The target is a LytTr family transcriptional regulator from Cytophagales, and the sequence here may cover just one domain of it. The binding site is mostly strands and their connecting loops, with exposed hydrophobic side chains among charged ones.

Target sequence: MRATVVTHPLSKGHVEKLAGQFSMSDLTLPFWGCRKKMPMHRIVRLEGEGNYTLFHFSDGSQLIVSLTLKKMESRLSPKVFARLHKKNIINLLYLDSVHPSQQQLSVSLINGDRVEVSRRKASRFIKHLKGFQQELSMLNTVEPVS

The starting design is an 82-residue minibinder: VSDKDLTPEELERERREDRELRRLLRRLFDPELTEKIVALFRTNRRIYRKLGMEPGIVFVKLDPGSTDPFLRESNARPMAAL

Folding the sequences together gives this model.
């Protein structure tokens, strides 16, 4: 069942509260002449292209940095961020729904993005999602019907 | 910093990095703006590397309603001091 449809909180304030409850640290990014901290919970999705990573933020803003997706992955919370594809990492806090298919699993995020889950990563993703949902239900005052 | 100040390996790395950046920017912008950003970042990257540094931020597309201090600062200072 429940791997086919994910019930996700729709409130913007819930994402910030849940991010705090997961104890997510800030991400340190290079800036012109210094390093700046950015809250990880604002990241909806990361997209890699060779030596660059494109960030999609919850407010619709975007950022390109000169760091590989692999380097970014090692600096993200592994409980919350899931690598779905060699070029895509998503933040599970923004997961809206999971779309099963005979050929290809995909997900939709709250910002409207649709991301494929590679066939090689599908099993691992489902296991990761179940663990995340289990932790979420323990932290949330509104429990899913199961 | 000109092409002749770079080794063949450095020029090849630069061409590869420009192609990768162009692929991302094309999803955001038309070809004319894409090439302007690639060229500006190429110049910035060469300056940083001559100083033994690496540039980190390439581009920020700020949502008009964004109040994020980090994103607003990044957008306002594309060529911050060394």
């Amino acid at each position: 069942m429940r791997a086919t449809v994910v019930t996700h909180p729709l409130s913007k304030g819930h994402v910030e509260k849940l991010a705090g409850q997961f104890s997510m640290s800030d991400l340190t990014l290079p800036f012109w002449g210094c390093r700046k901290k950015m809250p990880m919970h604002r990241i909806v999705r990361l997209e890699g292209e060779g030596n660059y990573t494109l960030f999609h933020f919850s407010d619709g803003s975007q950022l390109i940095v000169s760091l590989t997706l692999k380097k970014m992955e090692s600096r993200l919370s592994p409980k919350v961020f899931a690598r779905l594809h060699k070029k895509n990492i998503i933040n599970l806090l923004y997961l809206d729904s999971v779309h099963p298919s005979q050929q290809q699993l995909s997900v939709s995020l709250i910002n409207g993005d649709r991301v494929e889950v590679s066939r090689r990563k599908a099993s691992r993703f489902i296991k990761h999602l179940k663990g995340f949902q289990q932790e979420l239900s323990m932290l949330n005052t509104v429990e899913p019907v199961s | 910093v000109s092409d002749k100040d770079l080794t063949p390996e450095e020029l090849e790395r630069e061409r590869r990095e420009d192609r990768e950046l162009r692929r991302l920017l094309r999803r955001l912008f038309d070809p004319e703006l894409t090439e302007k950003i690639v060229a500006l970042f190429r110049t910035n990257r060469r300056i940083y590397r001559k100083l033994g540094m690496e540039p980190g931020i390439v581009f920020v597309k700020l949502d008009p309603g964004s109040t994020d201090p980090f994103l607003r600062e990044s957008n306002a200072r594309p060529m911050a001091a060394l």

The binder's first helix lies across target Y52, L54 and I64, and its second helix also reaches Y52. A short binder strand pairs with the target backbone at Q62 and I64, the following loop passes target D59, and the third helix sits by target F31 and W32. All structures and outcomes here are model predictions, not experimental results. Each step makes one change to the best design so far and is compared with that design.

## Step 1: L24R

Looking at L24R, the predicted binding verdict is strongly unfavorable. Binder L24, in the first helix, nestles among target E49, Y52, L54 and I64. With arginine there is no reliable bound arrangement to inspect. The likely problem is the cost of burying a charge in a mostly hydrophobic patch, even with E49 nearby. Leucine stays.

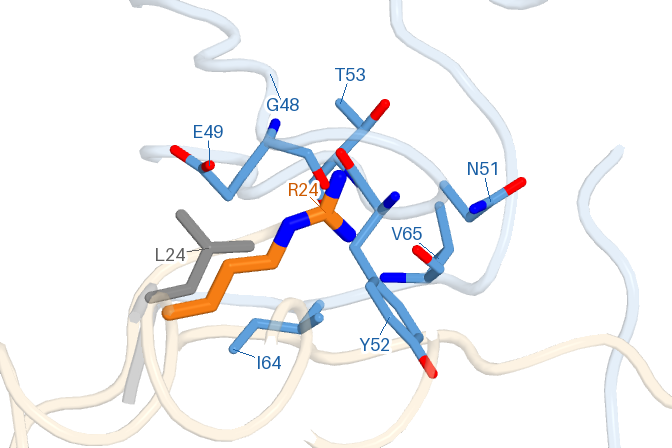
L24R laid onto the earlier design's pose, with the old side chain in gray, the new one in orange, and target residues including E49, Y52 and I64 in blue. Only one of the repeated predictions is pictured each time, with dashes for its possible hydrogen bonds; the text follows the consensus of the predictions, so the two can differ.

## Step 2: K61Y

Here's what K61Y does to this binder: it lowers predicted affinity. K61, on the binder strand, makes a backbone hydrogen bond with target Q62. Tyrosine loses that bond and only grazes target Q62 and L63. Among other shifts, binder L24 loses target I64. The bulky ring may disturb the strand pairing, and the change is dropped.

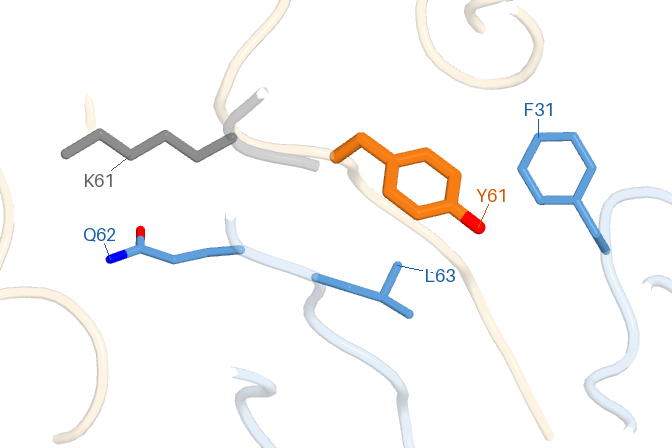
K61Y near target F31, Q62 and L63, with the old binder laid onto the new pose.

## Step 3: N44W

Binding is evaluated for N44W, which is predicted to neither help nor hurt. Binder N44, in the second helix, hardly reaches target W32. Tryptophan does rest against it, and binder F70 picks up target F31, but the added aromatic contact brings no clear benefit. N44 stays.

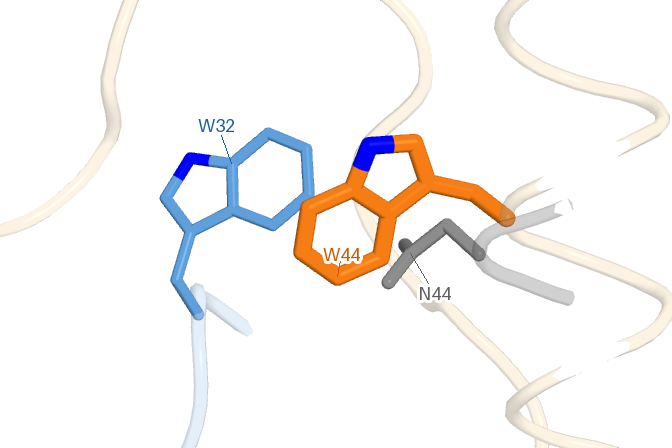
N44W beside target W32.

## Step 4: I57L

Honestly, the I57L mutant looks like a wash in the prediction. From the loop just before the binder strand, either isomer contacts target F31, W32 and L63, which suggests that this spot tolerates different branching. Binder F70 gains some packing, while binder D68 comes close to the like charge of target D59. I57 is retained.

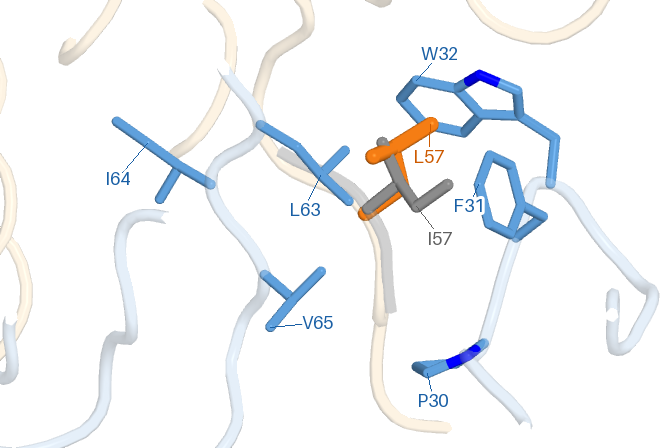
I57L among target residues including F31, W32 and L63.

## Step 5: R77M

Computed for R77M: tighter binding to the target. Binder R77, in the third helix, only brushes target W32, whereas methionine settles against it. Binder F70 also gains target F31. A flexible, uncharged side chain plausibly suits this aromatic surface better than arginine does. R77M is carried forward in the best design so far.

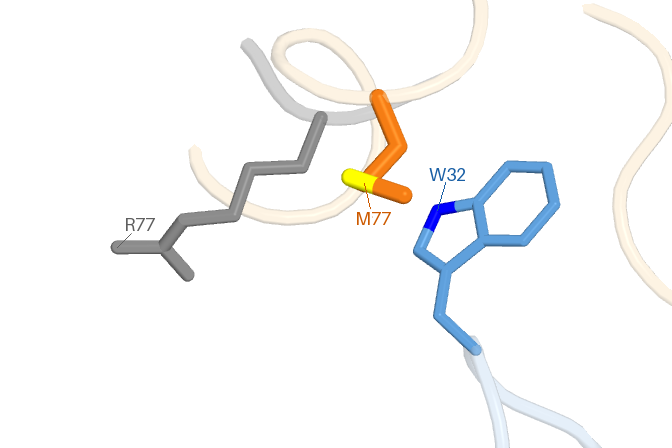
R77M next to target W32.

## Step 6: L24Y

What is modeled here is L24Y, and it appears to impair binding. Tyrosine keeps leucine's contacts with target E49, Y52 and I64 but gives up L54. Binder F29 now reaches target I64, yet binder E17 loses its packing and hydrogen bond with target Y52. The larger ring probably keeps the first helix from seating as before. Leucine stays.

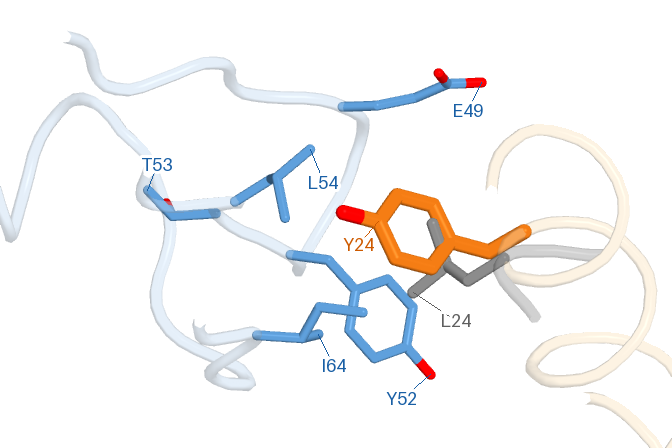
L24Y with target E49, Y52, L54 and I64, the old binder laid onto the new pose.

## Step 7: K61D

For K61D, the predicted verdict is strongly unfavorable. The backbone hydrogen bond to target Q62 survives, and the loss of binder F70's contact with target F31 hardly explains so large a drop. Aspartate is a poor strand former, and its charge may be unwelcome in the region of target D59, but both ideas are inferences. K61 is kept.

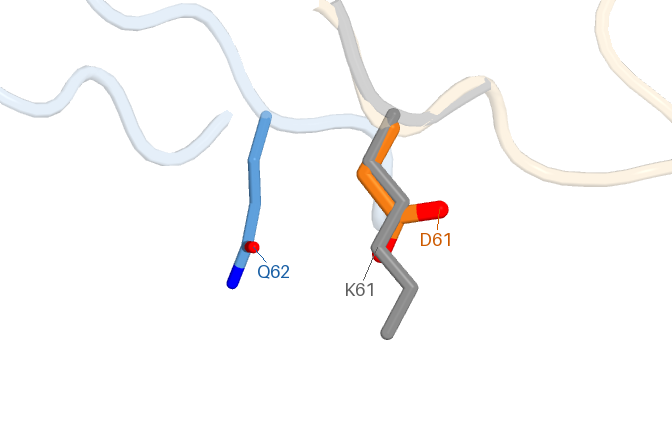
K61D beside target Q62.

## Step 8: N44S

Here's what N44S does: it leaves predicted affinity about the same. Serine gives up asparagine's marginal touch on target W32, and binder F70 slips off target F31. With both a larger and a smaller residue coming out neutral, binder position 44 seems to contribute little. The change is not kept.

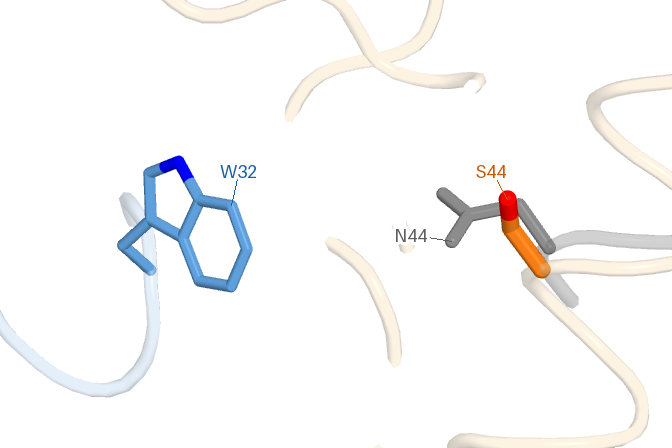
N44S near target W32.

## Step 9: V58L

Binding is evaluated for V58L, which is predicted to hurt. V58, on the binder strand, fits against target Y52, I64, V65 and S66. Leucine preserves the backbone hydrogen bond to I64 but loses the packing with I64 and V65, and binder F41 loses target Y52. Compact, beta-branched valine probably suits both the strand and the available space, and it stays.

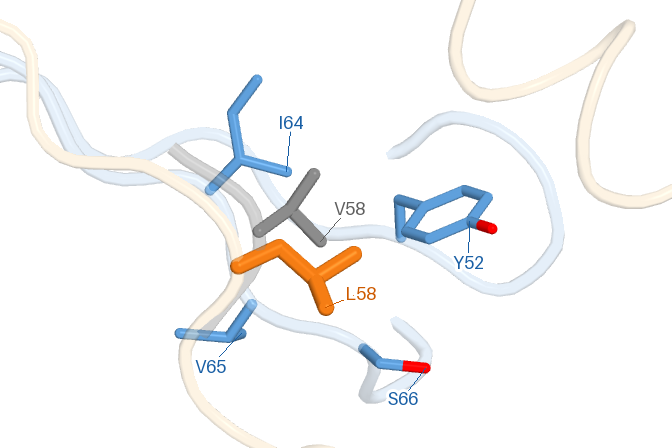
V58L with target Y52, I64, V65 and S66.

## Step 10: R23K

The R23K mutant looks like a wash for predicted binding. Either side chain forms a salt bridge from the first helix to target E49, so the conserved positive charge seems sufficient. Lysine also comes near target K87, a like charge, without an evident penalty. R23 remains.

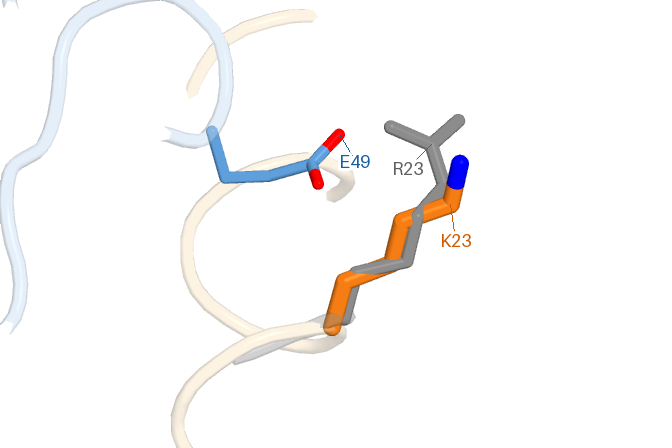
R23K beside target E49.

## Step 11: S66E

Computed for S66E: weaker binding to the target. Binder S66, in the loop after the strand, hydrogen bonds to target D59. Glutamate loses that bond, and binder D63 stops resting against target D59 and G60. Replacing a hydroxyl donor with a carboxylate likely pushes the loop away from the aspartate. Serine stays.

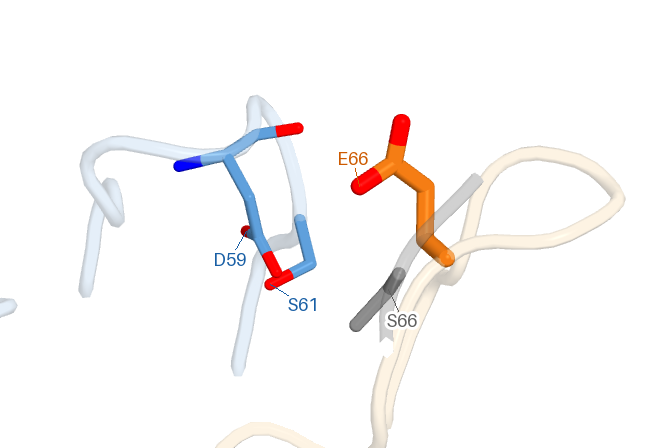
Binder change S66E near target D59 and S61.

## Step 12: F41Y

Modeling F41Y, binding appears unaffected. Both rings lean on target Y52 from the second helix, and the added hydroxyl finds no hydrogen bond partner on the target. An extra backbone hydrogen bond from binder G56 to target S66 makes no clear difference. F41 is retained.

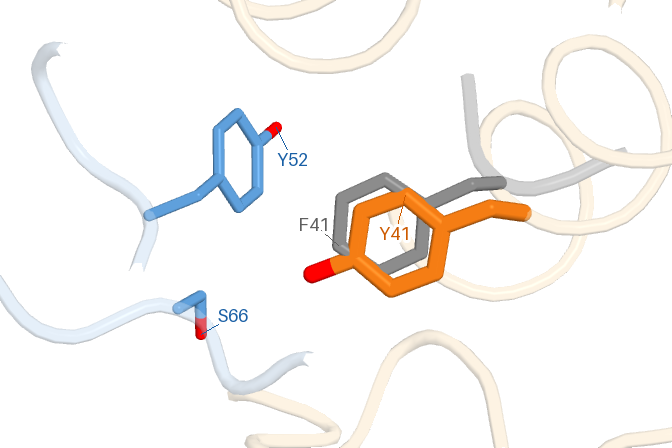
F41Y with target Y52 and S66.

## Step 13: D68K

Looking at D68K, the predicted verdict is neutral. Binder D68, a loop residue, forms a salt bridge with target R42, while lysine has no lasting target contact. Binder V58 and D63 also lose some packing. The contacts don't explain this tolerance, though exposed salt bridges are often worth little because water competes for both partners. D68 stays.

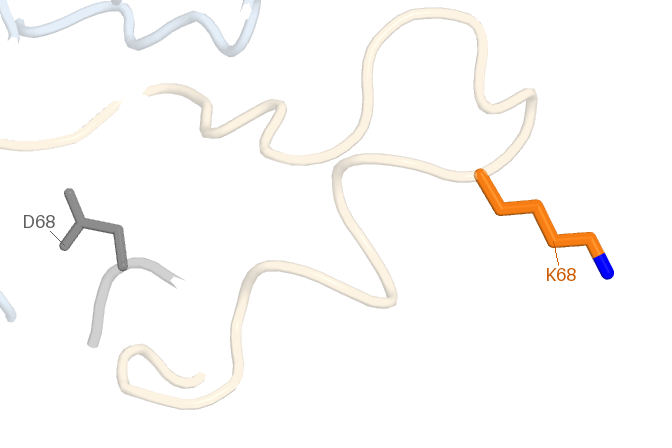
D68K with the old binder laid onto the new pose and no target residue close enough to draw.

## Step 14: F59A

Here's what F59A does to this binder: it raises predicted affinity. This strand position hydrogen bonds to target I64 through its backbone, which alanine does too. With the ring gone, binder L28 reaches target I64 and binder F41 reaches target S66, although the third helix loses some contact with target F31 and W32. Removing bulk may let the neighboring helices sit closer. F59A is carried forward alongside R77M.

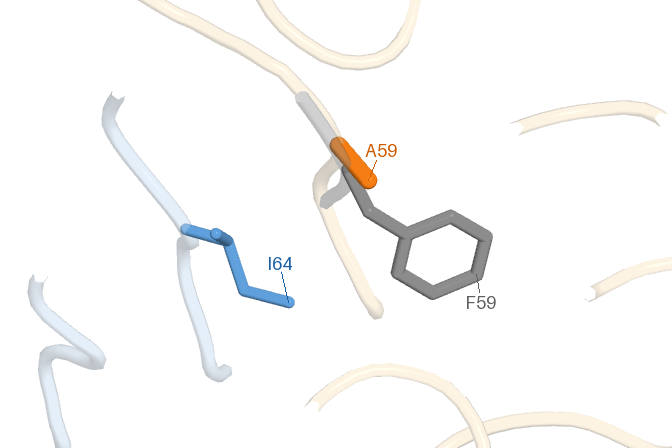
F59A beside target I64.

## Step 15: F41D

Binding is evaluated for F41D, which neither helps nor hurts in the prediction. Binder F41 now touches target W32, Y52 and S66, and aspartate trades that packing for a hydrogen bond to Y52. Binder E54 gains a salt bridge to target R75, while binder E17 and E20 lose hydrogen bonds to target Y52 and N51. The gains and losses may cancel. F41 stays.

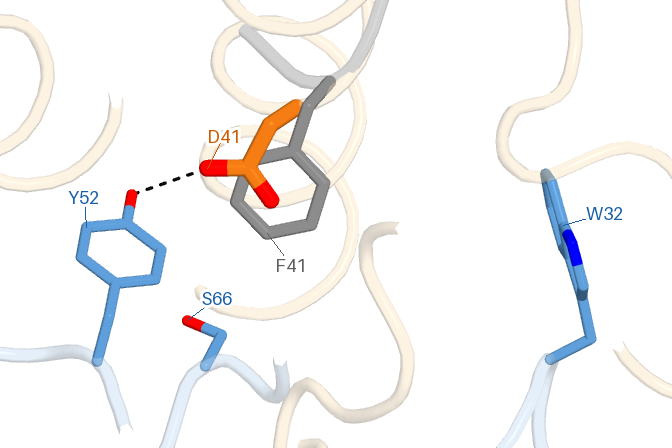
F41D with target W32, Y52 and S66.

## Step 16: L28N

Honestly, the L28N mutant looks like a big setback for predicted binding. Binder L28, in the first helix, covers target L54, Q62 and I64. Asparagine keeps only L54 of these and hydrogen bonds to target E47. The binder shifts on the target, and its E17 lets go of target N51 and Y52. The new polar bond apparently cannot replace the hydrophobic fit, so leucine is kept.

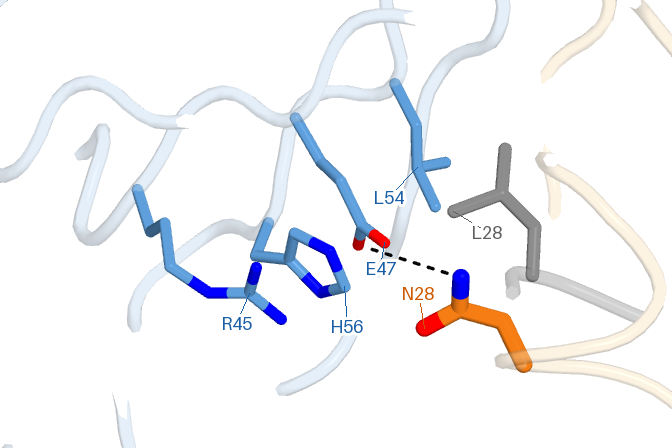
L28N with target R45, E47, L54 and H56, the old binder laid onto the new pose.

## Step 17: L24Y with F59A present

Computed for L24Y, now in a design that carries F59A: much weaker binding. As in step 6, tyrosine misses target L54, binder F29 gains target I64, and binder E17 comes off target Y52, this time losing target N51 as well. Trimming binder position 59 does not seem to make room for a ring at 24. The change is dropped.

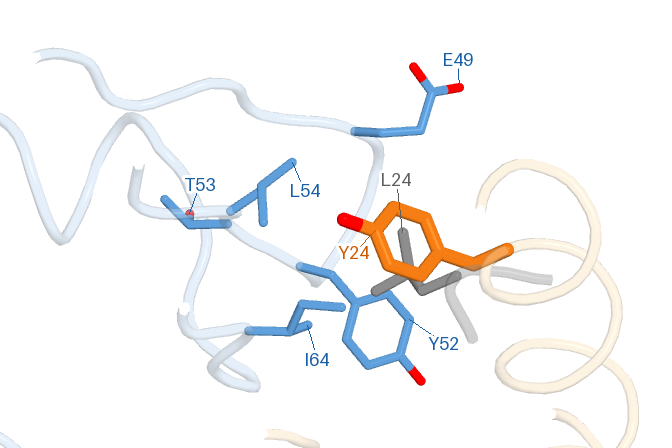
L24Y among target E49, Y52, L54 and I64, with the old binder laid onto the new pose.

## Step 18: P78I

What is modeled in this case is P78I, and it appears to enhance binding. Binder P78, in the third helix, touches only target W32, while isoleucine spans both F31 and W32. Binder Y48, I57 and F70 also gain contacts with target G33, L29 and L63, respectively. The benefit could come from added hydrophobic surface, from removing a proline from a helix, or both. P78I is carried forward.

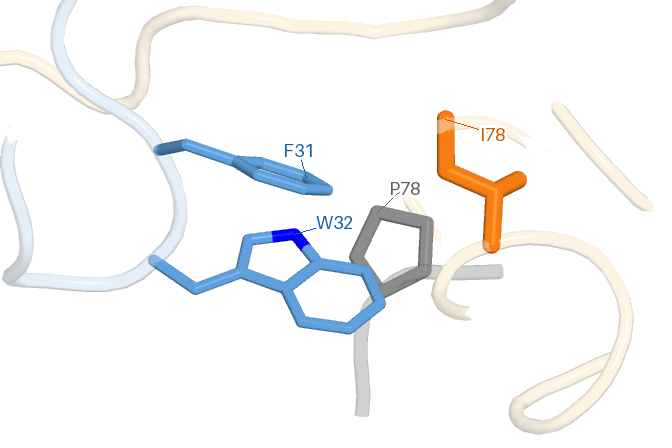
P78I against target F31 and W32.

## Step 19: L25I

For L25I, the predicted binding verdict is neutral. Either residue reaches target I64 from the first helix, although binder L21 loses its own contact with I64. Similar size and hydrophobicity appear to be enough here, and L25 stays.

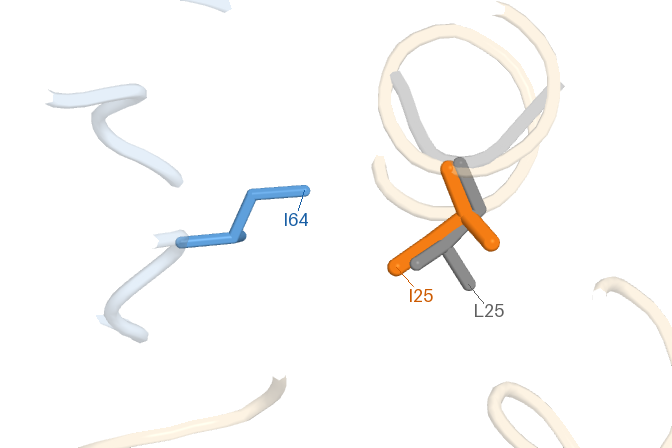
L25I beside target I64.

## The final design and what the target wants

The best design overall combines F59A, R77M and P78I. It is predicted to bind far better than the start, and its interface is modeled with confidence.

Final sequence: VSDKDLTPEELERERREDRELRRLLRRLFDPELTEKIVALFRTNRRIYRKLGMEPGIVAVKLDPGSTDPFLRESNAMIMAAL

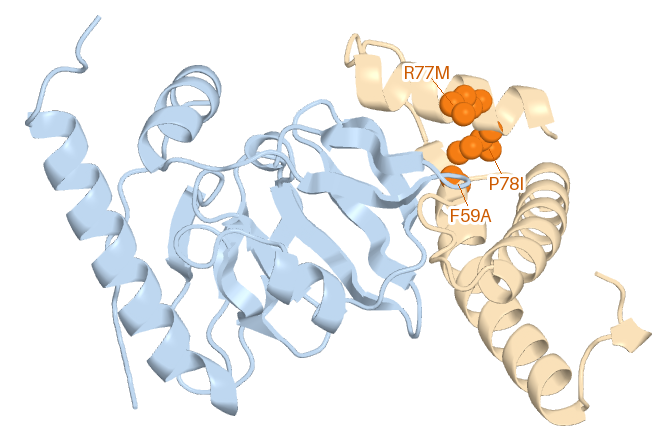
The final complex, with the target in pale blue, the binder in pale orange, and the side chains that differ from the start as orange spheres.

The predictions favor leucine at binder positions 24 and 28, over the hydrophobic patch around target L54 and I64. Avoid a charge or a large ring at 24 and a short polar residue at 28. Beside that patch, binder R23 and R27 pair with target E49 and E47, and lysine serves about as well at 23.

Along the binder strand, the predictions favor backbone pairing with target Q62 and I64, using valine rather than leucine at 58, a small residue such as alanine at 59, and lysine rather than tyrosine or aspartate at 61. In the following loop, keep a small hydrogen bond donor at binder 66 and avoid an acid there, facing target D59.

Over target F31 and W32, the predictions favor nonpolar side chains on the third helix, namely methionine at 77 and isoleucine at 78. Binder positions 25 and 57 accept either leucine or isoleucine, while 41, 44 and 68 tolerate quite different chemistry with little effect on predicted binding.